Client: A tryptophan sits among the strands that form this site on the CPXCG motif-containing cysteine-rich protein, and my antibody Fv is modelled against it.

The target is: MSEPERFVDIACPYCGEWITLALDLTGGDQHYIEDCQVCCKPISVGVQWDEQGEAQVRARGQNDA

The starting Fv is: VH: QVELVQSGAEVKKPGESLKISCKGSGYTFTEYIIGWVRQAPGKGLEWMGEIDVFLSKTEYSPSFQGQVTISADKSISTAYLQWSSLKASDTAMYYCARLSLITGSGSYWGQGTLVTVSS VL: DIALTQPASVSGSPGQSITISCTGTSSDVGMYVYVSWYQQHPGKAPKLMIYENSFRKTGVSNRFSGSKSGNTASLTISGLQAEDEADYYCSSRVRRRNYIVFGGGTKLTVL

Backbone model:
Amino acid sequence: MSEPERFVDIACPYCGEWITLALDLTGGDQHYIEDCQVCCKPISVGVQWDEQGEAQVRARGQNDA
Amino acid sequence: QVELVQSGAEVKKPGESLKISCKGSGYTFTEYIIGWVRQAPGKGLEWMGEIDVFLSKTEYSPSFQGQVTISADKSISTAYLQWSSLKASDTAMYYCARLSLITGSGSYWGQGTLVTVSS
Amino acid sequence: DIALTQPASVSGSPGQSITISCTGTSSDVGMYVYVSWYQQHPGKAPKLMIYENSFRKTGVSNRFSGSKSGNTASLTISGLQAEDEADYYCSSRVRRRNYIVFGGGTKLTVL
């Protein structure tokens, strides 16, 4: 029985400020764009679930590919 | 199955250098964080720092900043903890652990490397 | 000096329930901070028992449960058994910092 959302903090890859993301625990692996709440630049957010059921979350700038 | 295998026990003298290792297998090494935890004899666990292997980015506890170096070699799935000049107070058990990026939970731990520093 | 506060020791008889507390500040136990609990037998590496405040690691007995209220996390062990005798540590990644803290550890004795 898991919560539908989990809140995590990440540092914005552009401005370095801490922002809070709401993760959708029901959606499985995800990739989406979240605008930084401070600098407004688009953050590429990747969410992967590992074999233990823990989320691994990474935030990248869109030009970091 | 995920395993972390550490290098063997070390007996050293003060002032000597040392580099101990932690080799991961059974998972994609570059997608996770490896942390290092110290446990002095009879004492509790202390987080020393960690390396985000994907980014090659290290973080250190304020207590250990400047006293050790954490690194990794992605080509052999191995993380390292290194001292340039050991002190007697570095005598401890040292564990590596695979840590959650977000929560810091350690799902898998190495067997430990006992480091003894005495004259 | 940054440590989560745990009792130094706790004891119970076989079959009883006990609770180990882990108290910190809002930034190391509070809202949006996720606490882990580890069991450590003498000479062994720590073993993750509880992650994200209340989830059991795969393979951990349902006798172990975790909870959090305010700035205090709790590990409850029901139906105490002799093999539960060990040291227990809480841990968290401090909110909006990149470092991890451990509690000072609690020695559980099963009488």

Consultant: That is Trp18. Target residues take no prefix, while H: and L: mark the binder's heavy and light chains, each numbered sequentially. All the structures and effects here are computed predictions, plausible but unconfirmed by measurement. Each design is built from, and compared with, the best so far, which I call the reference.

Client: H:Leu101, in CDR-H3, lies against Arg58 and hydrogen-bonds to Gln56 through its backbone. Would H:p.Leu101Pro hurt binding?

Consultant: Yes, it's predicted to hurt, so leucine stays. No reliable pose emerges, but proline lacks a backbone NH and restricts the loop, which could disrupt the pairing with Gln56.

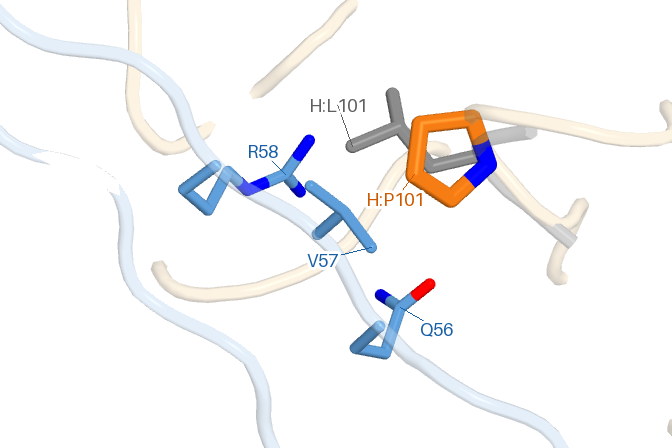
H:p.Leu101Pro beside Gln56, Val57 and Arg58, with the old side chain gray, the new one orange and target residues blue. Dashes in these pictures mark polar contacts in a single prediction; the discussion ignores those that don't recur across predictions.

Client: L:Tyr32, in CDR-L1, rests on Phe7. Does L:p.Tyr32Met leave binding better or worse than the reference?

Consultant: Worse, by prediction, and tyrosine stays. The variant's placement is uncertain, though a flat ring plausibly suits Phe7 better than a flexible chain does.

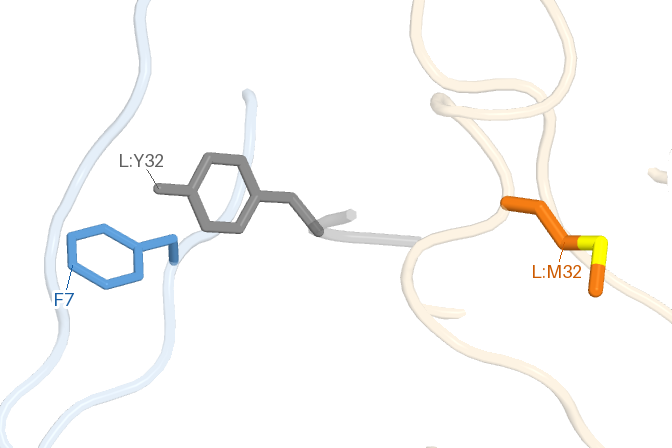
L:p.Tyr32Met near Phe7, with the variant laid onto the earlier design's pose.

Client: H:Ser100, in CDR-H3, grazes Glu54, Ala55 and Gln56, while L:Phe55, in CDR-L2, has no lasting contact. Is the effect of H:p.Ser100Gly/L:p.Phe55Arg positive, negative or null?

Consultant: Positive, with a large predicted gain, and this becomes the reference. L:Arg55 hydrogen-bonds to the Gly53 backbone, despite the like charge of Arg6 nearby. H:Gly100 brushes Glu54 and Gln56, H:Leu101 now leans on Gln56, and H:Thr103 bonds to Glu54, although L:Arg96 loses a bond to the Trp18 backbone. Glycine may let CDR-H3 settle closer, but neither mutation can be credited alone.

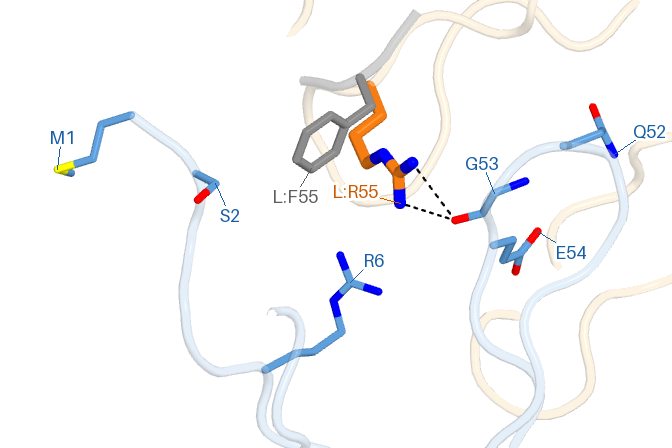
L:p.Phe55Arg with Arg6, Gln52, Gly53 and Glu54.

Client: H:Leu55, in CDR-H2, just reaches Arg58. Framework residue L:Tyr51 lies on Glu54 and bonds to the Gln52 backbone. Is binding better after H:p.Leu55Asp/L:p.Tyr51His, or not?

Consultant: Better, yes, as modelled, and both carry forward. H:Asp55 makes no stable contact. L:His51 sits against Gln52 and Glu54, hydrogen-bonding to the latter. L:Glu52 also meets Glu54 and L:Thr58 gains a bond to Gln52, while L:Arg55 loses its bond to Gly53. A closer fit around this target loop may explain the gain, though the aspartate could contribute.

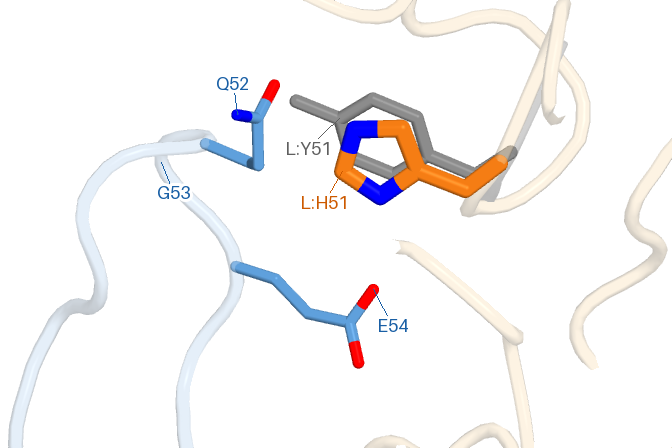
L:p.Tyr51His beside Gln52, Gly53 and Glu54.

Client: H:Tyr32, in CDR-H1, touches Asp50 and Gln56. L:Thr58, in CDR-L2, bonds to Gln52 through backbone and side chain. Is binding lost with H:p.Tyr32Arg/L:p.Thr58His?

Consultant: No, it's predicted to be preserved, and the reference stands. H:Arg32 forms a salt bridge with Asp50 and still touches Gln56, while L:His58 rests on Gln52 and keeps the backbone bond. However, H:Arg98 loses its bridge to Asp50 and H:Tyr108 its bond to Gln52, so the new pairing probably just replaces existing ones.

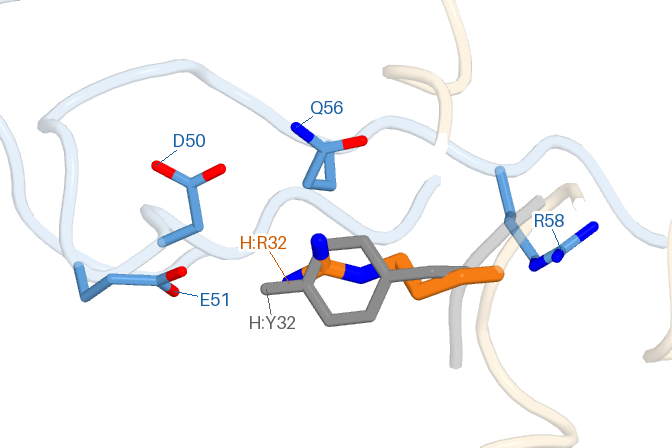
H:p.Tyr32Arg with Asp50, Glu51, Gln56 and Arg58.

Client: H:Arg98, in CDR-H3, makes salt bridges with Asp50 and Glu51. Would H:p.Arg98Asn hurt how the Fv sticks?

Consultant: Yes, it's expected to hurt, so arginine stays. Asparagine holds nothing on the target, H:Tyr108 loses its Gln52 bond, and L:His51 no longer packs against Glu54. This acidic patch seems to need a long, positive side chain.

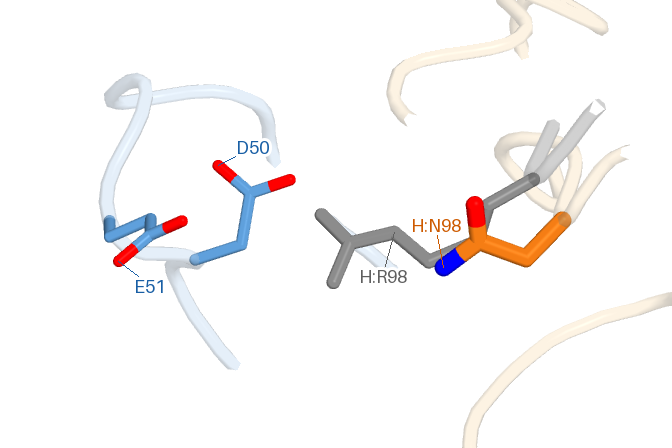
H:p.Arg98Asn opposite Asp50 and Glu51.

Client: L:Ser54, in CDR-L2, has no regular target partner, and L:Arg97, in CDR-L3, only skims Trp18. Is binding better or worse with L:p.Ser54Ala/L:p.Arg97Phe?

Consultant: Worse in the prediction, so neither is kept. Neither new side chain engages the target, yet L:Tyr32 leaves Phe7, and L:Arg96 loses its packing against Asp9 and its bond to Thr20. The loops may shift indirectly, but the contacts don't reveal which mutation is responsible.

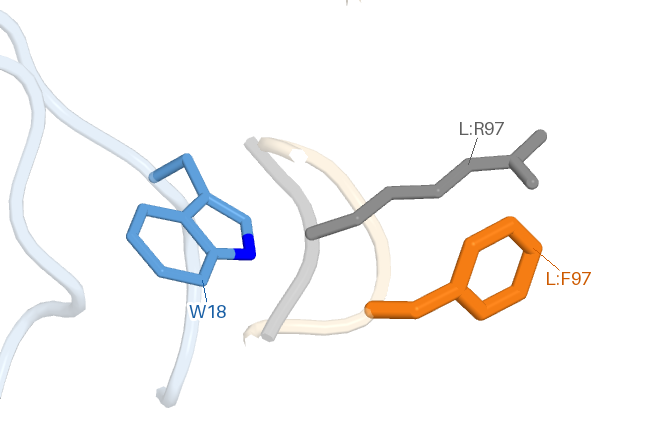
L:p.Arg97Phe shown with Trp18.

Client: H:Ile102, in CDR-H3, nestles against Val8 and Val57, and L:Arg97 skims Trp18 as before. Is the effect of H:p.Ile102Phe/L:p.Arg97Phe on affinity positive, negative or null?

Consultant: Strongly negative, as computed, and the reference holds. H:Phe102 touches both valines and Ala55, while L:Phe97 hardly meets Trp18. L:Arg55 regains its Gly53 bond, but packing is lost between L:His51 and Gln52 and between L:Glu52 and Glu54. The ring may be too bulky here, although L:p.Arg97Phe appears in the previous design too and could share the blame.

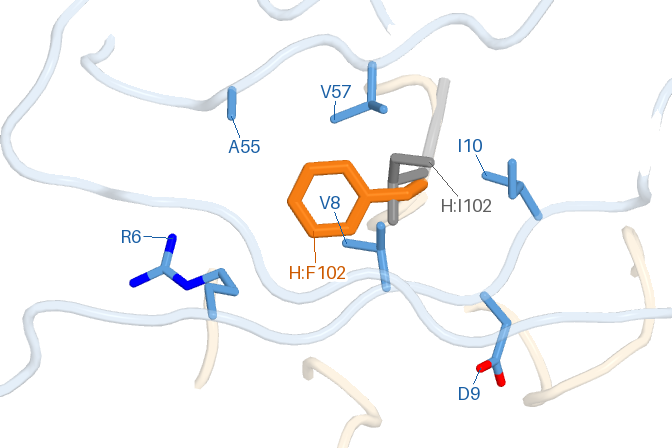
H:p.Ile102Phe among Val8, Ile10, Ala55 and Val57.

Client: L:His51 touches Gln52 and bonds to Glu54, and L:Thr58 bonds to Gln52. Does binding improve after L:p.His51Arg/L:p.Thr58Asn?

Consultant: No, it's predicted to be about unchanged, so neither is adopted. L:Arg51 bonds to the Gln52 backbone and lies on Glu54, much like the original tyrosine. L:Asn58 touches Gln52 and retains the backbone bond, while H:Thr103 and L:Glu52 stop packing against Glu54. Histidine's bond to Glu54 therefore looks replaceable.

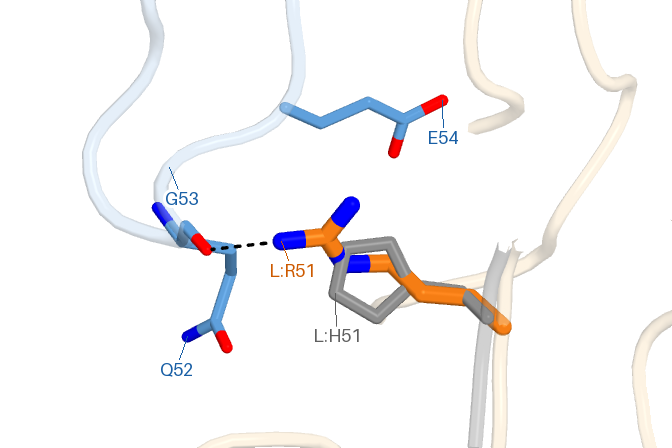
L:p.His51Arg next to Gln52, Gly53 and Glu54.

Client: H:Phe54, in CDR-H2, lies across Arg58 and Arg60. Is binding lost with H:p.Phe54Glu?

Consultant: No, modelled binding holds about level, and the reference is unchanged. Glutamate still touches Arg58 and forms salt bridges with both arginines. The H:Thr30 backbone also bonds to Arg58, and H:Tyr32 to Asp50. Removing the ring and stripping water from the charges may cancel those gains.

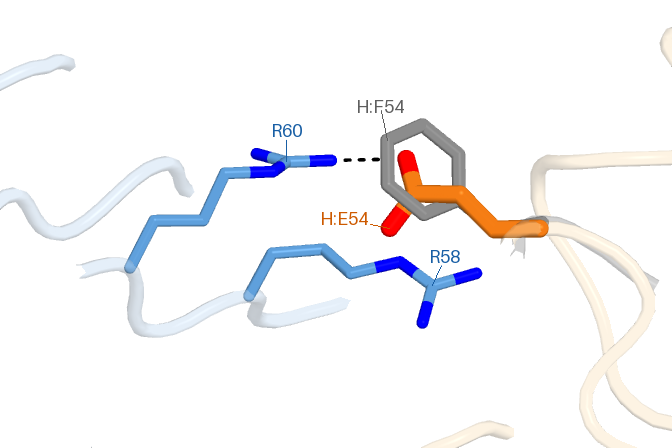
H:p.Phe54Glu facing Arg58 and Arg60.

Client: H:Ser105, in CDR-H3, hydrogen-bonds to Glu54. L:Glu52, in CDR-L2, forms a salt bridge with Arg6 and sits against the like-charged Glu54. Would H:p.Ser105Asn/L:p.Glu52Lys hurt?

Consultant: Yes, it's predicted to hurt badly, and both are dropped. H:Asn105 touches Glu54 and still bonds to it. L:Lys52 touches Glu54 and bonds to the Gly53 backbone, but the Arg6 bridge is gone. L:Tyr34 shifts from Arg6 and Phe7 to Pro4 and Glu5, and L:Tyr32 loses Phe7. Charge reversal beside Arg6 is the likelier cause, though it isn't isolated.

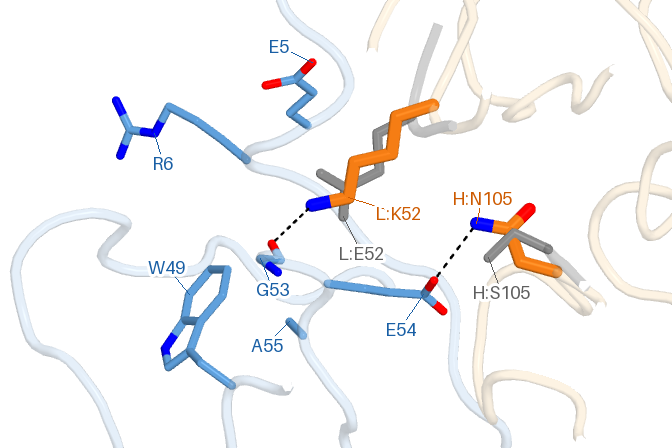
H:p.Ser105Asn/L:p.Glu52Lys with Glu5, Arg6, Gly53 and Glu54.

Client: L:Arg96, in CDR-L3, lies against Asp9 and Trp18, with a salt bridge to Asp9, a backbone bond to Trp18 and a hydrogen bond to Thr20. Does L:p.Arg96Phe leave binding better or worse?

Consultant: Neither; predicted binding looks about equal, so arginine remains. Phenylalanine keeps the packing and backbone bond while giving up the bridge and the Thr20 bond. Covering this surface may matter more than charge.

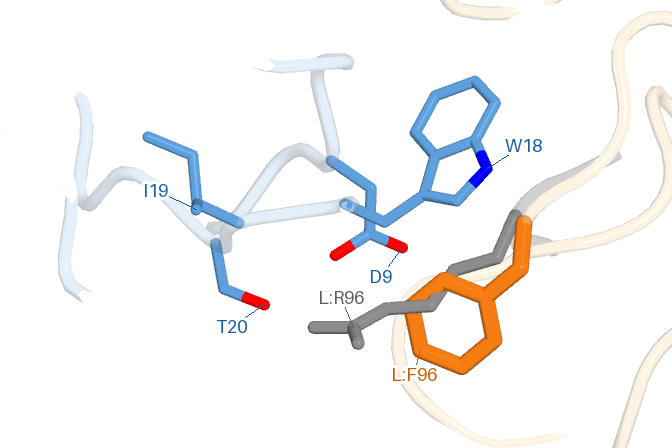
L:p.Arg96Phe beside Asp9, Trp18, Ile19 and Thr20.

Client: H:Gly100 only brushes Glu54 and Gln56, and L:Thr58 bonds to Gln52. Is the effect of H:p.Gly100Arg/L:p.Thr58Gln positive, negative or null?

Consultant: Negative, with a large predicted loss, so the reference stays. H:Arg100 bridges to Asp50 and Glu54 and bonds to the Ala55 backbone. However, H:Leu101 loses its backbone bond and packing with Gln56, L:His51 leaves Gln52, and L:Gln58 scarcely reaches Glu51 and Gln52. Arginine may wedge CDR-H3 off the strand, though the lost L:Thr58 bonds could also matter.

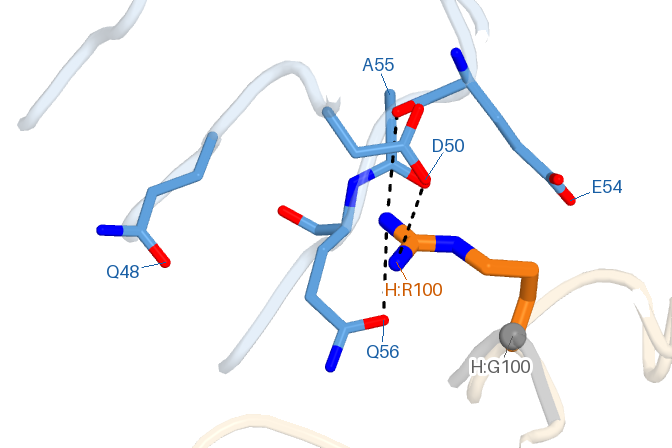
H:p.Gly100Arg among Asp50, Glu54, Ala55 and Gln56.

Client: H:Thr103, in CDR-H3, touches Glu54 and hydrogen-bonds to it. Is binding better after H:p.Thr103Tyr, or not?

Consultant: Better, yes, by prediction, and this is the new reference. Tyrosine lies against Arg6, Val8 and Glu54 and hydrogen-bonds to Arg6. Spanning these strands apparently outweighs the packing lost between L:His51 and Gln52 and between L:Glu52 and Glu54.

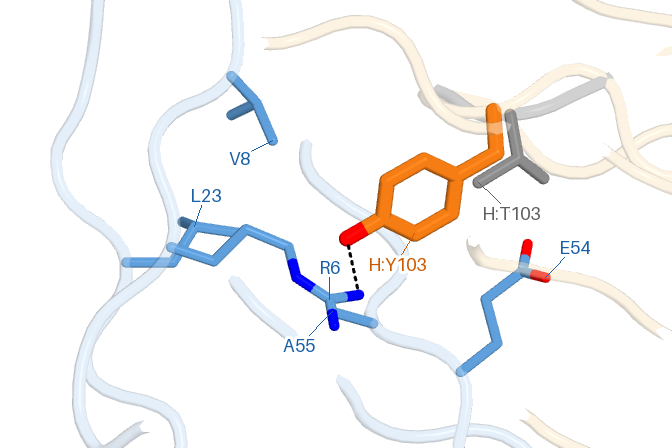
H:p.Thr103Tyr with Arg6, Val8, Leu23 and Glu54.

Client: With H:Tyr103 against Arg6, Val8 and Glu54, is binding lost with H:p.Tyr103Ser?

Consultant: Yes, predicted binding declines, so tyrosine stays. Serine bonds to Glu54 as threonine does, those light-chain contacts return, and the H:Glu31 backbone bonds to Arg58. Still, serine doesn't reach Arg6 or Val8, which suggests that the ring's reach is what counts.

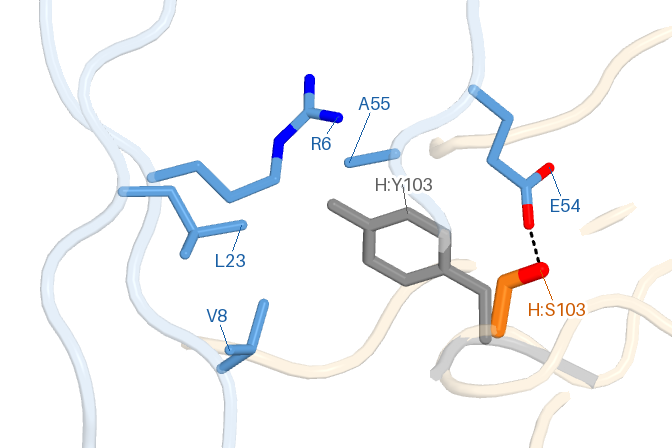
H:p.Tyr103Ser with Arg6, Val8, Leu23 and Glu54.

Client: Which design ranks best overall?

Consultant: The one carrying H:p.Leu55Asp/H:p.Ser100Gly/H:p.Thr103Tyr/L:p.Tyr51His/L:p.Phe55Arg. It is predicted to bind far better than the start, with a confidently modelled interface.

Its sequence is: VH: QVELVQSGAEVKKPGESLKISCKGSGYTFTEYIIGWVRQAPGKGLEWMGEIDVFDSKTEYSPSFQGQVTISADKSISTAYLQWSSLKASDTAMYYCARLGLIYGSGSYWGQGTLVTVSS VL: DIALTQPASVSGSPGQSITISCTGTSSDVGMYVYVSWYQQHPGKAPKLMIHENSRRKTGVSNRFSGSKSGNTASLTISGLQAEDEADYYCSSRVRRRNYIVFGGGTKLTVL

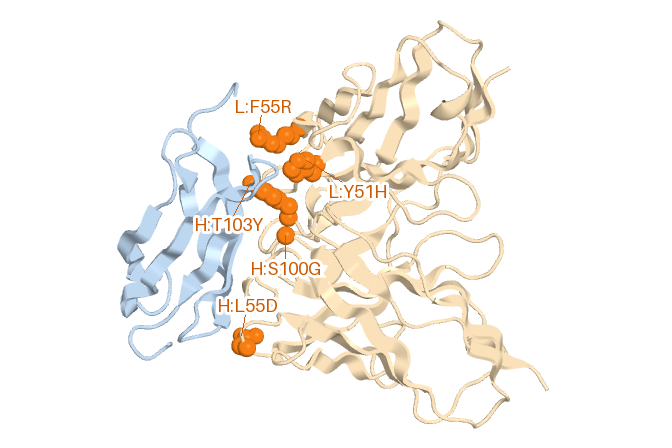
The whole final complex, with the target pale blue, the binder pale orange and side chains that differ from the start as orange spheres.

Client: So what does this target want from a binder?

Consultant: The predictions favor a CDR-H3 that lies close along the strands. That means a positive H:Arg98 for Asp50 and Glu51, a tiny H:Gly100, a backbone at H:Leu101 free to bond with Gln56, an aliphatic H:Ile102 against the valines, and an aromatic H:Tyr103 reaching Arg6 and Val8.

In the light chain they favor the L:Tyr32 ring on Phe7, an acidic L:Glu52 beside Arg6, and polar partners such as L:His51, L:Arg55 and L:Thr58 along Gln52 to Glu54. Those polar and acidic choices, like the glycine and isoleucine, rest on paired mutations and are less certain. There is latitude at H:Phe54, which tolerates glutamate, and at L:Arg96, where phenylalanine also covers Trp18.

They argue against proline at H:Leu101 and against shortening H:Arg98 or H:Tyr103, and more tentatively against added bulk at H:Gly100 or H:Ile102 and a positive charge replacing L:Glu52. Extra salt bridges alone bring no predicted gain here, so preserve the backbone pairing and close packing first.